Client: What is the target, and where does the binder sit?

Consultant: The target is a methyltransferase FkbM domain-containing protein. The site comprises a strand near its N-terminus, the following helix and neighboring segments.

Client: The target sequence is: MPHPEDNLPHNPDFKPFNSYSQDGEDMLLRSLLAEGQSDQPDYKGFFIDIGAHHPFRFSNTAYFYEAGWQGINIEPTPSAIKLFHHYRDRDINLAIGIGAHREKRTLYCFEDSALNSFDEQVAESYNAPIIETAEVDIFPLAQILDEHLSAGPAIDFMNIDVAGLDLQLLESNNWDKYRPKFVLVEDVDSVAGKVDASEVHSFLNSRGYELVYKTLRTLIYKAK

The starting 64-residue minibinder is: MRIPVLPGQNVVVVVPARPGEDVEEKAREIERRLRREYPELMKRVREINAYEVNGRYHVVLIVE

In silico complex, binder last:
């Protein structure tokens, strides 16, 4: 007897996709967002990427940008933001940091940009040379969003990857006004450990967000 | 067959979920198929993870 699959079209859904994300988050997001968009085939959404890093390497937004979406990319590293200006010119690309108050801070940069830090003692603790420093303007998230989204579109998702500054960033947003459908947070320690002990988890829950998926390094929250 | 992968990209295979399967069982089935059909790609894969979202399995191949 032939197996039931023998009567299906060969591989109609067996499609390998080139994913720009580190753990396939863009493809998971694609499926999550499509649930509410089945009758809007030309929908072009809006994203916010904080700690955007690179326009297409390990990017949770590049797939959507190529699909005609646009958004705000926040990346303080000067060499990285120049790449965004070149490859992501439809987006709003900001060479700034996000924090509790307006200030200027020195960013200490490494060949491995995952080591980049605003903390000199942390930067000096690595067994790697600092290759560049940059003076970076820091703003509350709500202020930046007021400047760019005061009459802007709904926010489909917000990606947050700022290495230990996530809570300060989240607290600086106006969640009554700027409420993404999904929030992605890179938090390897919480994924590997106790999520319920995370201050970021508690904060997002208190703002009406529910954890719906985990990857190896990313927590995905959905607005209730 | 070849699936071109640029530096910094991964591969995600999306398939429909079937009644009575779990994501881990389906991921193993997909992995076996990929090793037969795309052996050169699979030599570059260092990790395989799987997720079920909205009735579809997402088999994530971490590529070097």
């Amino acid at each position: 007897m032939p197996h039931p699959e023998d009567n299906l079209p060969h591989n109609p859904d067996f499609k390998p996709f080139n994913s720009y994300s580190q753990d396939g988050e863009d493809m998971l997001l694609r499926s999550l967002l499509a649930e509410g968009q089945s009758d809007q085939p030309d929908y072009k959404g809006f994203f916010i990427d904080i700690g955007a890093h690179h326009p297409f390497r390990f990017s949770n937004t590049a797939y959507f940008y190529e699909a005609g979406w646009q958004g705000i990319n926040i990346e303080p590293t000067p060499s990285a933001i120049k790449l965004f200006h070149h490859y992501r010119d439809r987006d709003i690309n900001l060479a700034i940091g996000i924090g509790a108050h307006r200030e200027k801070r020195t960013l200490y940069c490494f060949e491995d940009s995952a080591l980049n830090s605003f903390d000199e003692q942390v930067a000096e603790s690595y067994n790697a040379p600092i290759i560049e420093t940059a003076e970076v303007d820091i703003f509350p998230l709500a202020q930046i969003l007021d400047e760019h989204l005061s009459a802007g579109p709904a926010i489909d998702f917000m990606n947050i990857d700022v290495a230990g500054l996530d809570l300060q960033l989240l607290e600086s947003n106006n969640w009554d006004k700027y409420r993404p459908k999904f929030v992605l947070v890179e938090d390897v320690d919480s994924v590997a450990g106790k999520v319920d002990a995370s201050e970021v988890h508690s904060f997002l829950n208190s703002r009406g967000y529910e954890l719906v998926y985990k990857t190896l390094r990313t927590l995905i929250y959905k607005a209730k | 067959m070849r699936i071109p992968v640029l530096p910094g990209q991964n591969v995600v295979v999306v398939v429909p979920a079937r009644p009575g399967e779990d994501v881990e069982e389906k991921a193993r089935e997909i992995e076996r198929r990929l090793r037969r059909e795309y052996p050169e790609l699979m030599k570059r894969v260092r990790e395989i993870n799987a997720y079920e979202v909205n009735g579809r399995y997402h088999v994530v191949l971490i590529v070097e």

How are replacements judged?

Consultant: Each round is compared with the template, the best design so far. All structures and outcomes are computed, not measured, with effects inferred by comparing predicted interfaces.

Client: What do Asn10→Ser and Val13→Trp do in the binder's first strand?

Consultant: Together they are predicted to weaken binding. Ser10 keeps the hydrogen bonds to the backbone of target Ser19 and Ser21 but loses that to Gln22, perhaps because serine is shorter. Trp13, like valine, rests against target Phe14 and Pro16, and adds a bond to the Phe14 backbone.

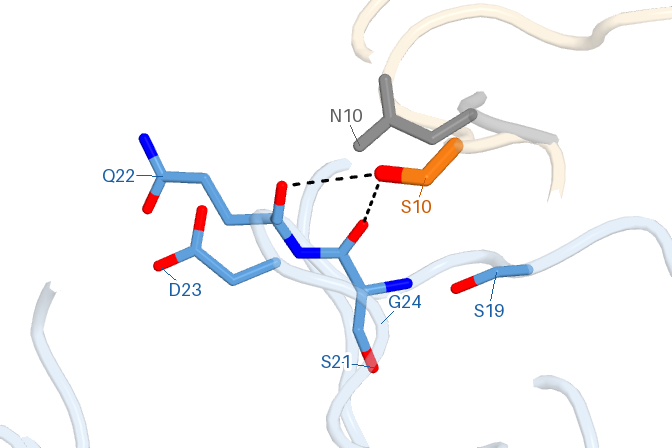
Asn10→Ser beside target Ser19, Ser21 and Gln22, with the old side chain gray, the new orange and target residues blue. These views use one predicted model apiece and draw its polar contacts as dashes; the discussion ignores those that don't recur across predictions.

Client: And Gln9→Ser, in the preceding loop?

Consultant: It is predicted to be neutral, so the template stays. Both polar side chains only graze target Asn18, Ser19 and Tyr20.

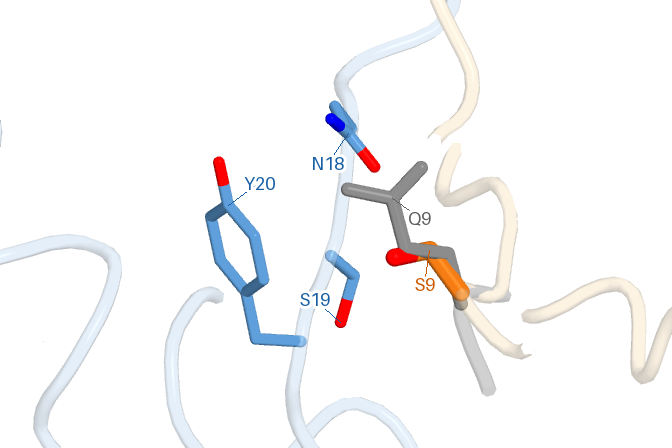
Gln9→Ser near target Asn18, Ser19 and Tyr20.

Client: What about Arg18→Lys in a loop, with Glu52→Arg in the second strand?

Consultant: Predicted affinity falls. Lys18 loses arginine's faint contact with target His3, while Arg52 forms a backbone hydrogen bond to target Tyr213, which glutamate only brushes. These contacts do not explain the loss.

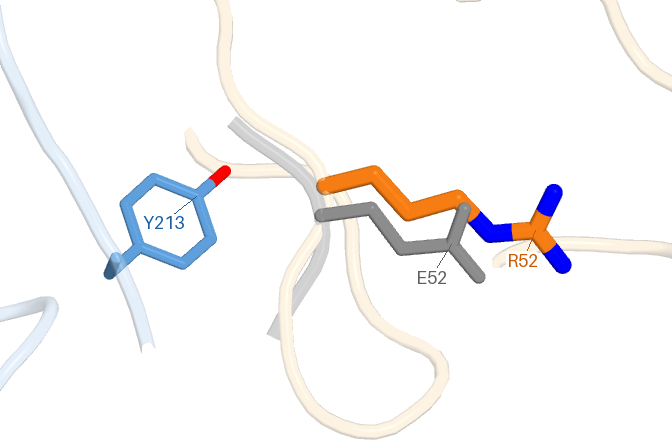
Glu52→Arg beside target Tyr213.

Client: And Arg18→Glu alone?

Consultant: Predicted affinity holds level, and the replacement is not kept. The faint contact with target His3 disappears, and binder Asn54 gains a hydrogen bond to target Glu35. Charge at position 18 seems to matter little in this template.

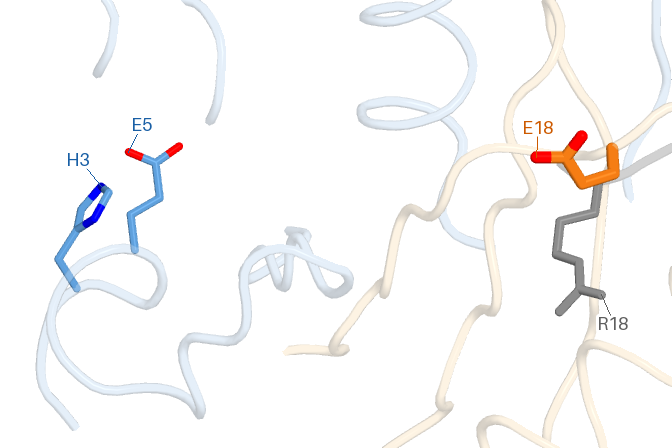
Arg18→Glu near target His3 and Glu5.

Client: How does Tyr51→Trp fare in the second strand?

Consultant: It brings a large predicted loss. Tyrosine lies against target Leu28 and Thr215; with tryptophan, the binder cannot be placed reliably. The larger ring may not fit.

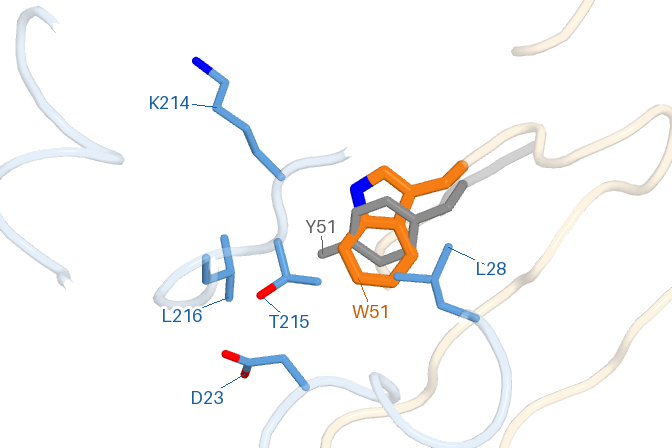
Tyr51→Trp with target Leu28, Thr215 and their neighbors.

Client: And Tyr51→Leu?

Consultant: That is predicted to be deleterious. Leucine keeps target Leu28 but trades Thr215 for Tyr213. Both rounds suggest that tyrosine's shape and hydroxyl suit this partly polar patch better than hydrophobic bulk alone.

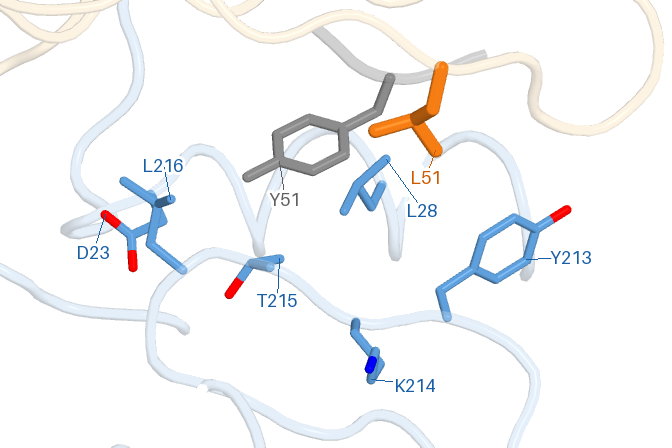
Tyr51→Leu near target Leu28, Tyr213 and Thr215.

Client: What of Val13→Asp with Val15→Phe, in the first strand?

Consultant: Predicted affinity falls sharply. Val13 sits against target Phe14 and Pro16, and Val15 skims target Asp13 and Phe14, but the variant's placement is uncertain. Charge on a nonpolar patch, added bulk, or both could be responsible.

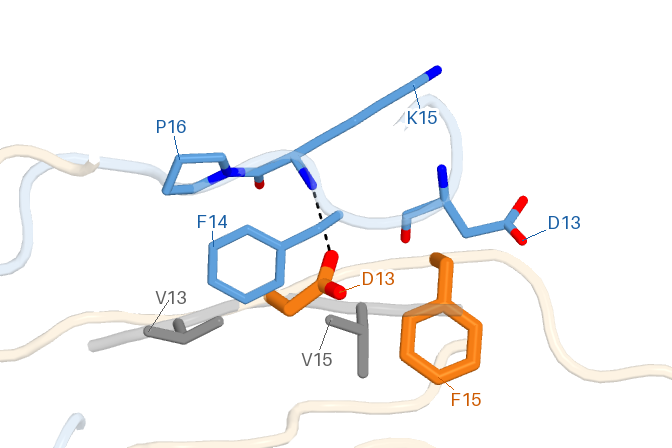
Val13→Asp and Val15→Phe beside target Asp13 through Pro16.

Client: What does Gln9→Glu do in the opening loop?

Consultant: It is predicted to strengthen binding and enters the template. Where glutamine only grazes the target, glutamate hydrogen-bonds to its Asn18, plausibly because a carboxylate is a good acceptor for that amide. Binder Met1 now meets target Pro16, and binder Arg2 engages target Asn18. In exchange, binder Asn10 loses target Gln22, and binder Val53 loses target Ser31.

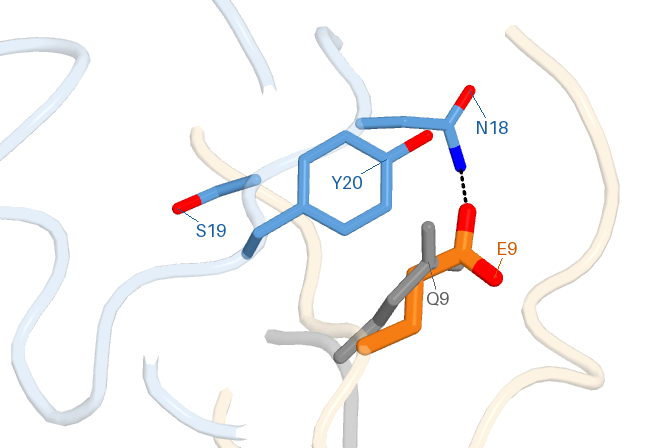
Gln9→Glu near target Asn18, Ser19 and Tyr20.

Client: And Arg2→Ile in that loop, with Asn10→Ser?

Consultant: The predicted loss is large. Arg2 hydrogen-bonds to target Asn18 and Tyr20, whereas isoleucine finds no lasting contact, and binder Leu6 and Pro7 leave target Phe56. Ser10 adds bonds to target Ser19 and Gly24. Loosening the loop may be the cost, though neither replacement is isolated.

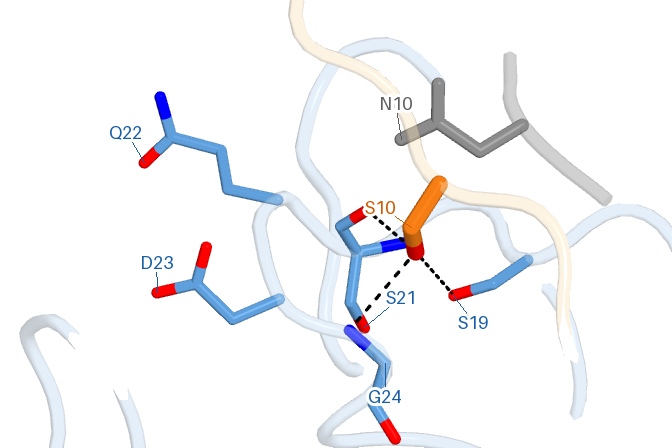
Asn10→Ser beside target Ser19, Ser21 and Gly24.

Client: How about Val60→Ala, in the third strand?

Consultant: Binding is predicted to weaken. Valine covers target Asp23 and Gly24, while alanine scarcely reaches Asp23. New contacts elsewhere apparently cannot offset the missing methyl groups.

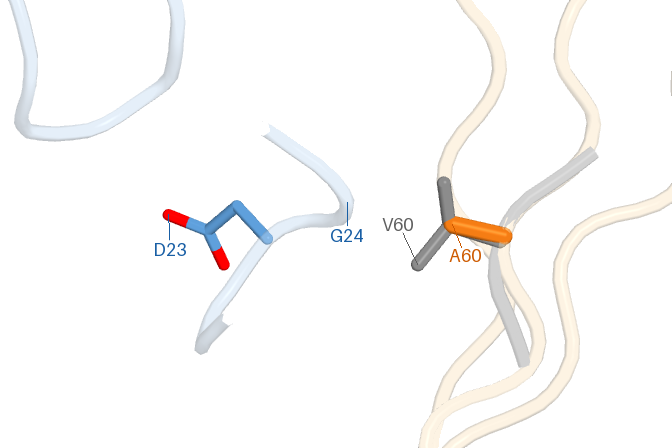
Val60→Ala beside target Asp23 and Gly24.

Client: What about Val15→Ala in the first strand, with Val23→Lys in the helix?

Consultant: Predicted affinity rises, and both join the template. Alanine gives up valine's packing against target Phe14 and just brushes Asp13, while position 23 has no stable target contact either way. Binder Arg18 gains a salt bridge to target Asp13, which may explain the gain, but neither replacement can be credited alone.

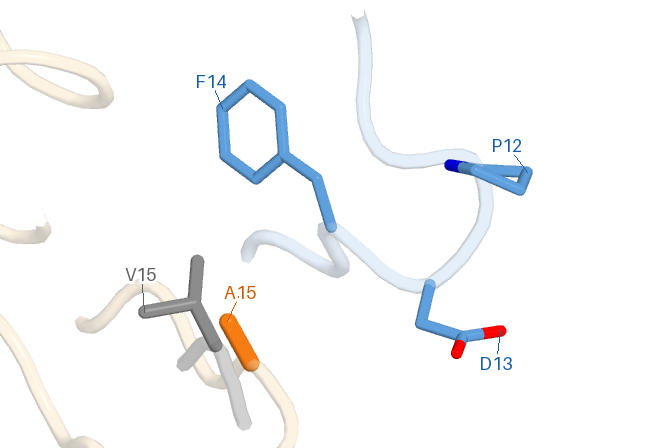
Val15→Ala near target Pro12, Asp13 and Phe14.

Client: And the loop replacements Pro7→Leu and Arg18→Tyr?

Consultant: They are predicted to be strongly deleterious. Leucine loses proline's packing against target Phe56 and Arg57, and uncharged tyrosine cannot keep the salt bridge to target Asp13. Binder Arg2 also loses its hydrogen bonds, so the damage may be spread across both loops.

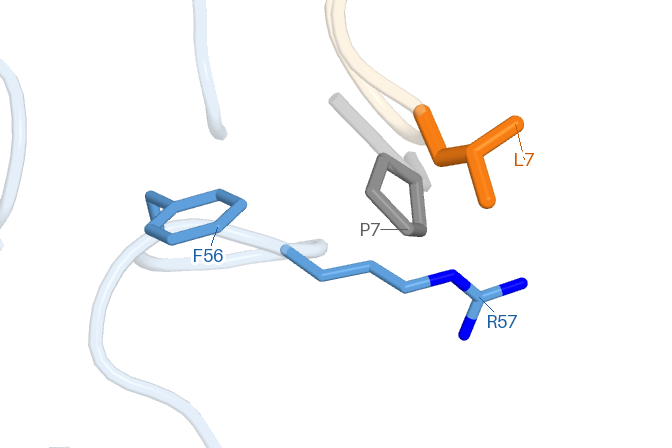
Pro7→Leu with target Phe56 and Arg57.

Client: What follows from Arg2→Glu, with Val12→Ala in the first strand?

Consultant: Predicted affinity drops steeply. The binder shifts, Glu2 loses arginine's hold on target Asn18 and Tyr20, and the loop leaves target Phe56. Ala12 keeps the backbone pairing with target Phe17 and contact with Met27, but no longer reaches Ser19. Reversed charge and reduced bulk could each contribute.

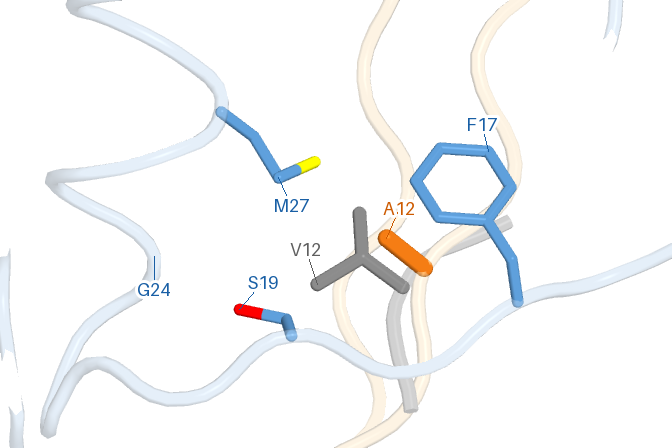
Val12→Ala near target Phe17, Ser19 and Met27.

Client: And Met1→Tyr with Asn54→Ser, both in loops?

Consultant: This round is predicted to be neutral, leaving the template unchanged. Tyrosine rests on target Pro16 as methionine does. Serine preserves asparagine's bond to the backbone of target Ser31 and its contact with Glu35, so both seem adequate stand-ins.

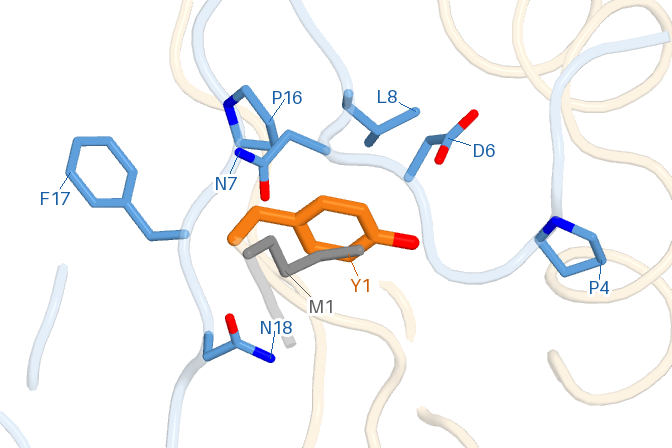
Met1→Tyr with target Pro16, Phe17, Asn18 and nearby residues.

Client: What about Arg2→Ser with Arg18→His?

Consultant: They are predicted to weaken binding greatly. Serine loses target Asn18 and Tyr20 and merely skims target Pro9, histidine loses the bridge to target Asp13, and the opening loop leaves target Phe56. Arginine's reach and charge may matter at either position.

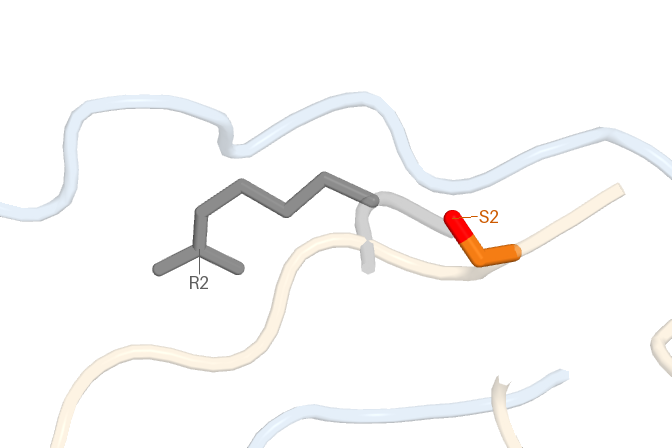
Arg2→Ser, with the old binder laid onto the new pose and no target residue close enough to draw.

Client: And Pro4→Ser in the opening loop, with Pro16→Arg in the first strand?

Consultant: The result is a large predicted loss. Ser4 makes a backbone hydrogen bond to target Asn18, which proline only brushes, but binder Arg2 loses target Asn18 and Tyr20. Arg16 grazes target Pro12 and Asp13, whereas proline sits against Asp13. The rigid prolines may help position their neighbors.

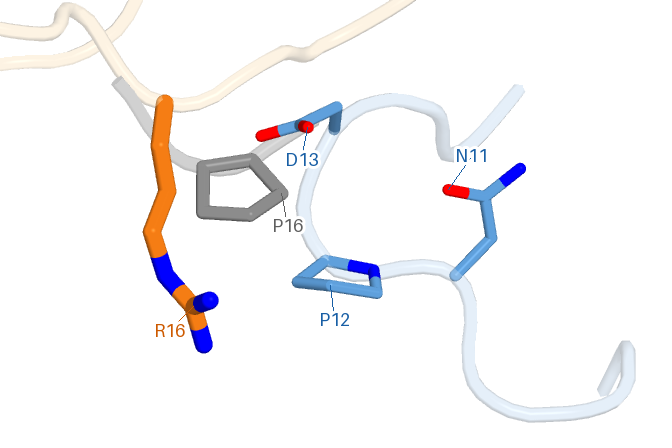
Pro16→Arg near target Asn11, Pro12 and Asp13.

Client: Which design is best overall?

Consultant: The template carrying Gln9→Glu, Val15→Ala and Val23→Lys, which shows a large predicted gain over the start and a confidently modelled interface.

Its sequence is: MRIPVLPGENVVVVAPARPGEDKEEKAREIERRLRREYPELMKRVREINAYEVNGRYHVVLIVE

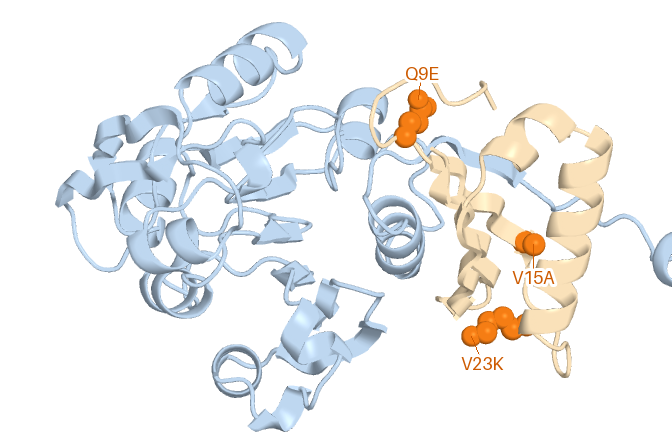
The final complex, with the target pale blue, the binder pale orange and side chains that differ from the start as orange spheres.

Client: So what does this target want from a binder?

Consultant: The predictions favor a strand whose Asn10, Val12 and Val14 pair backbone to backbone with target Ser19, Phe17 and Lys15, with compact, nonpolar Val13 over target Phe14 and Pro16. Binder Tyr51, Val53 and His58 gather around target Leu28, and binder Val60 covers target Gly24. Single replacements support tyrosine at 51, valine at 60 and glutamate at 9.

Paired replacements suggest, less directly, keeping binder Arg2 for target Asn18 and Tyr20, binder Pro7 for target Phe56, and binder Arg18 for target Asp13. Binder positions 1 and 54 appear more tolerant. The predictions argue against tryptophan or leucine at 51, shrinking position 60, combining charge at 13 with bulk at 15, and changes that pull the opening loop off the target.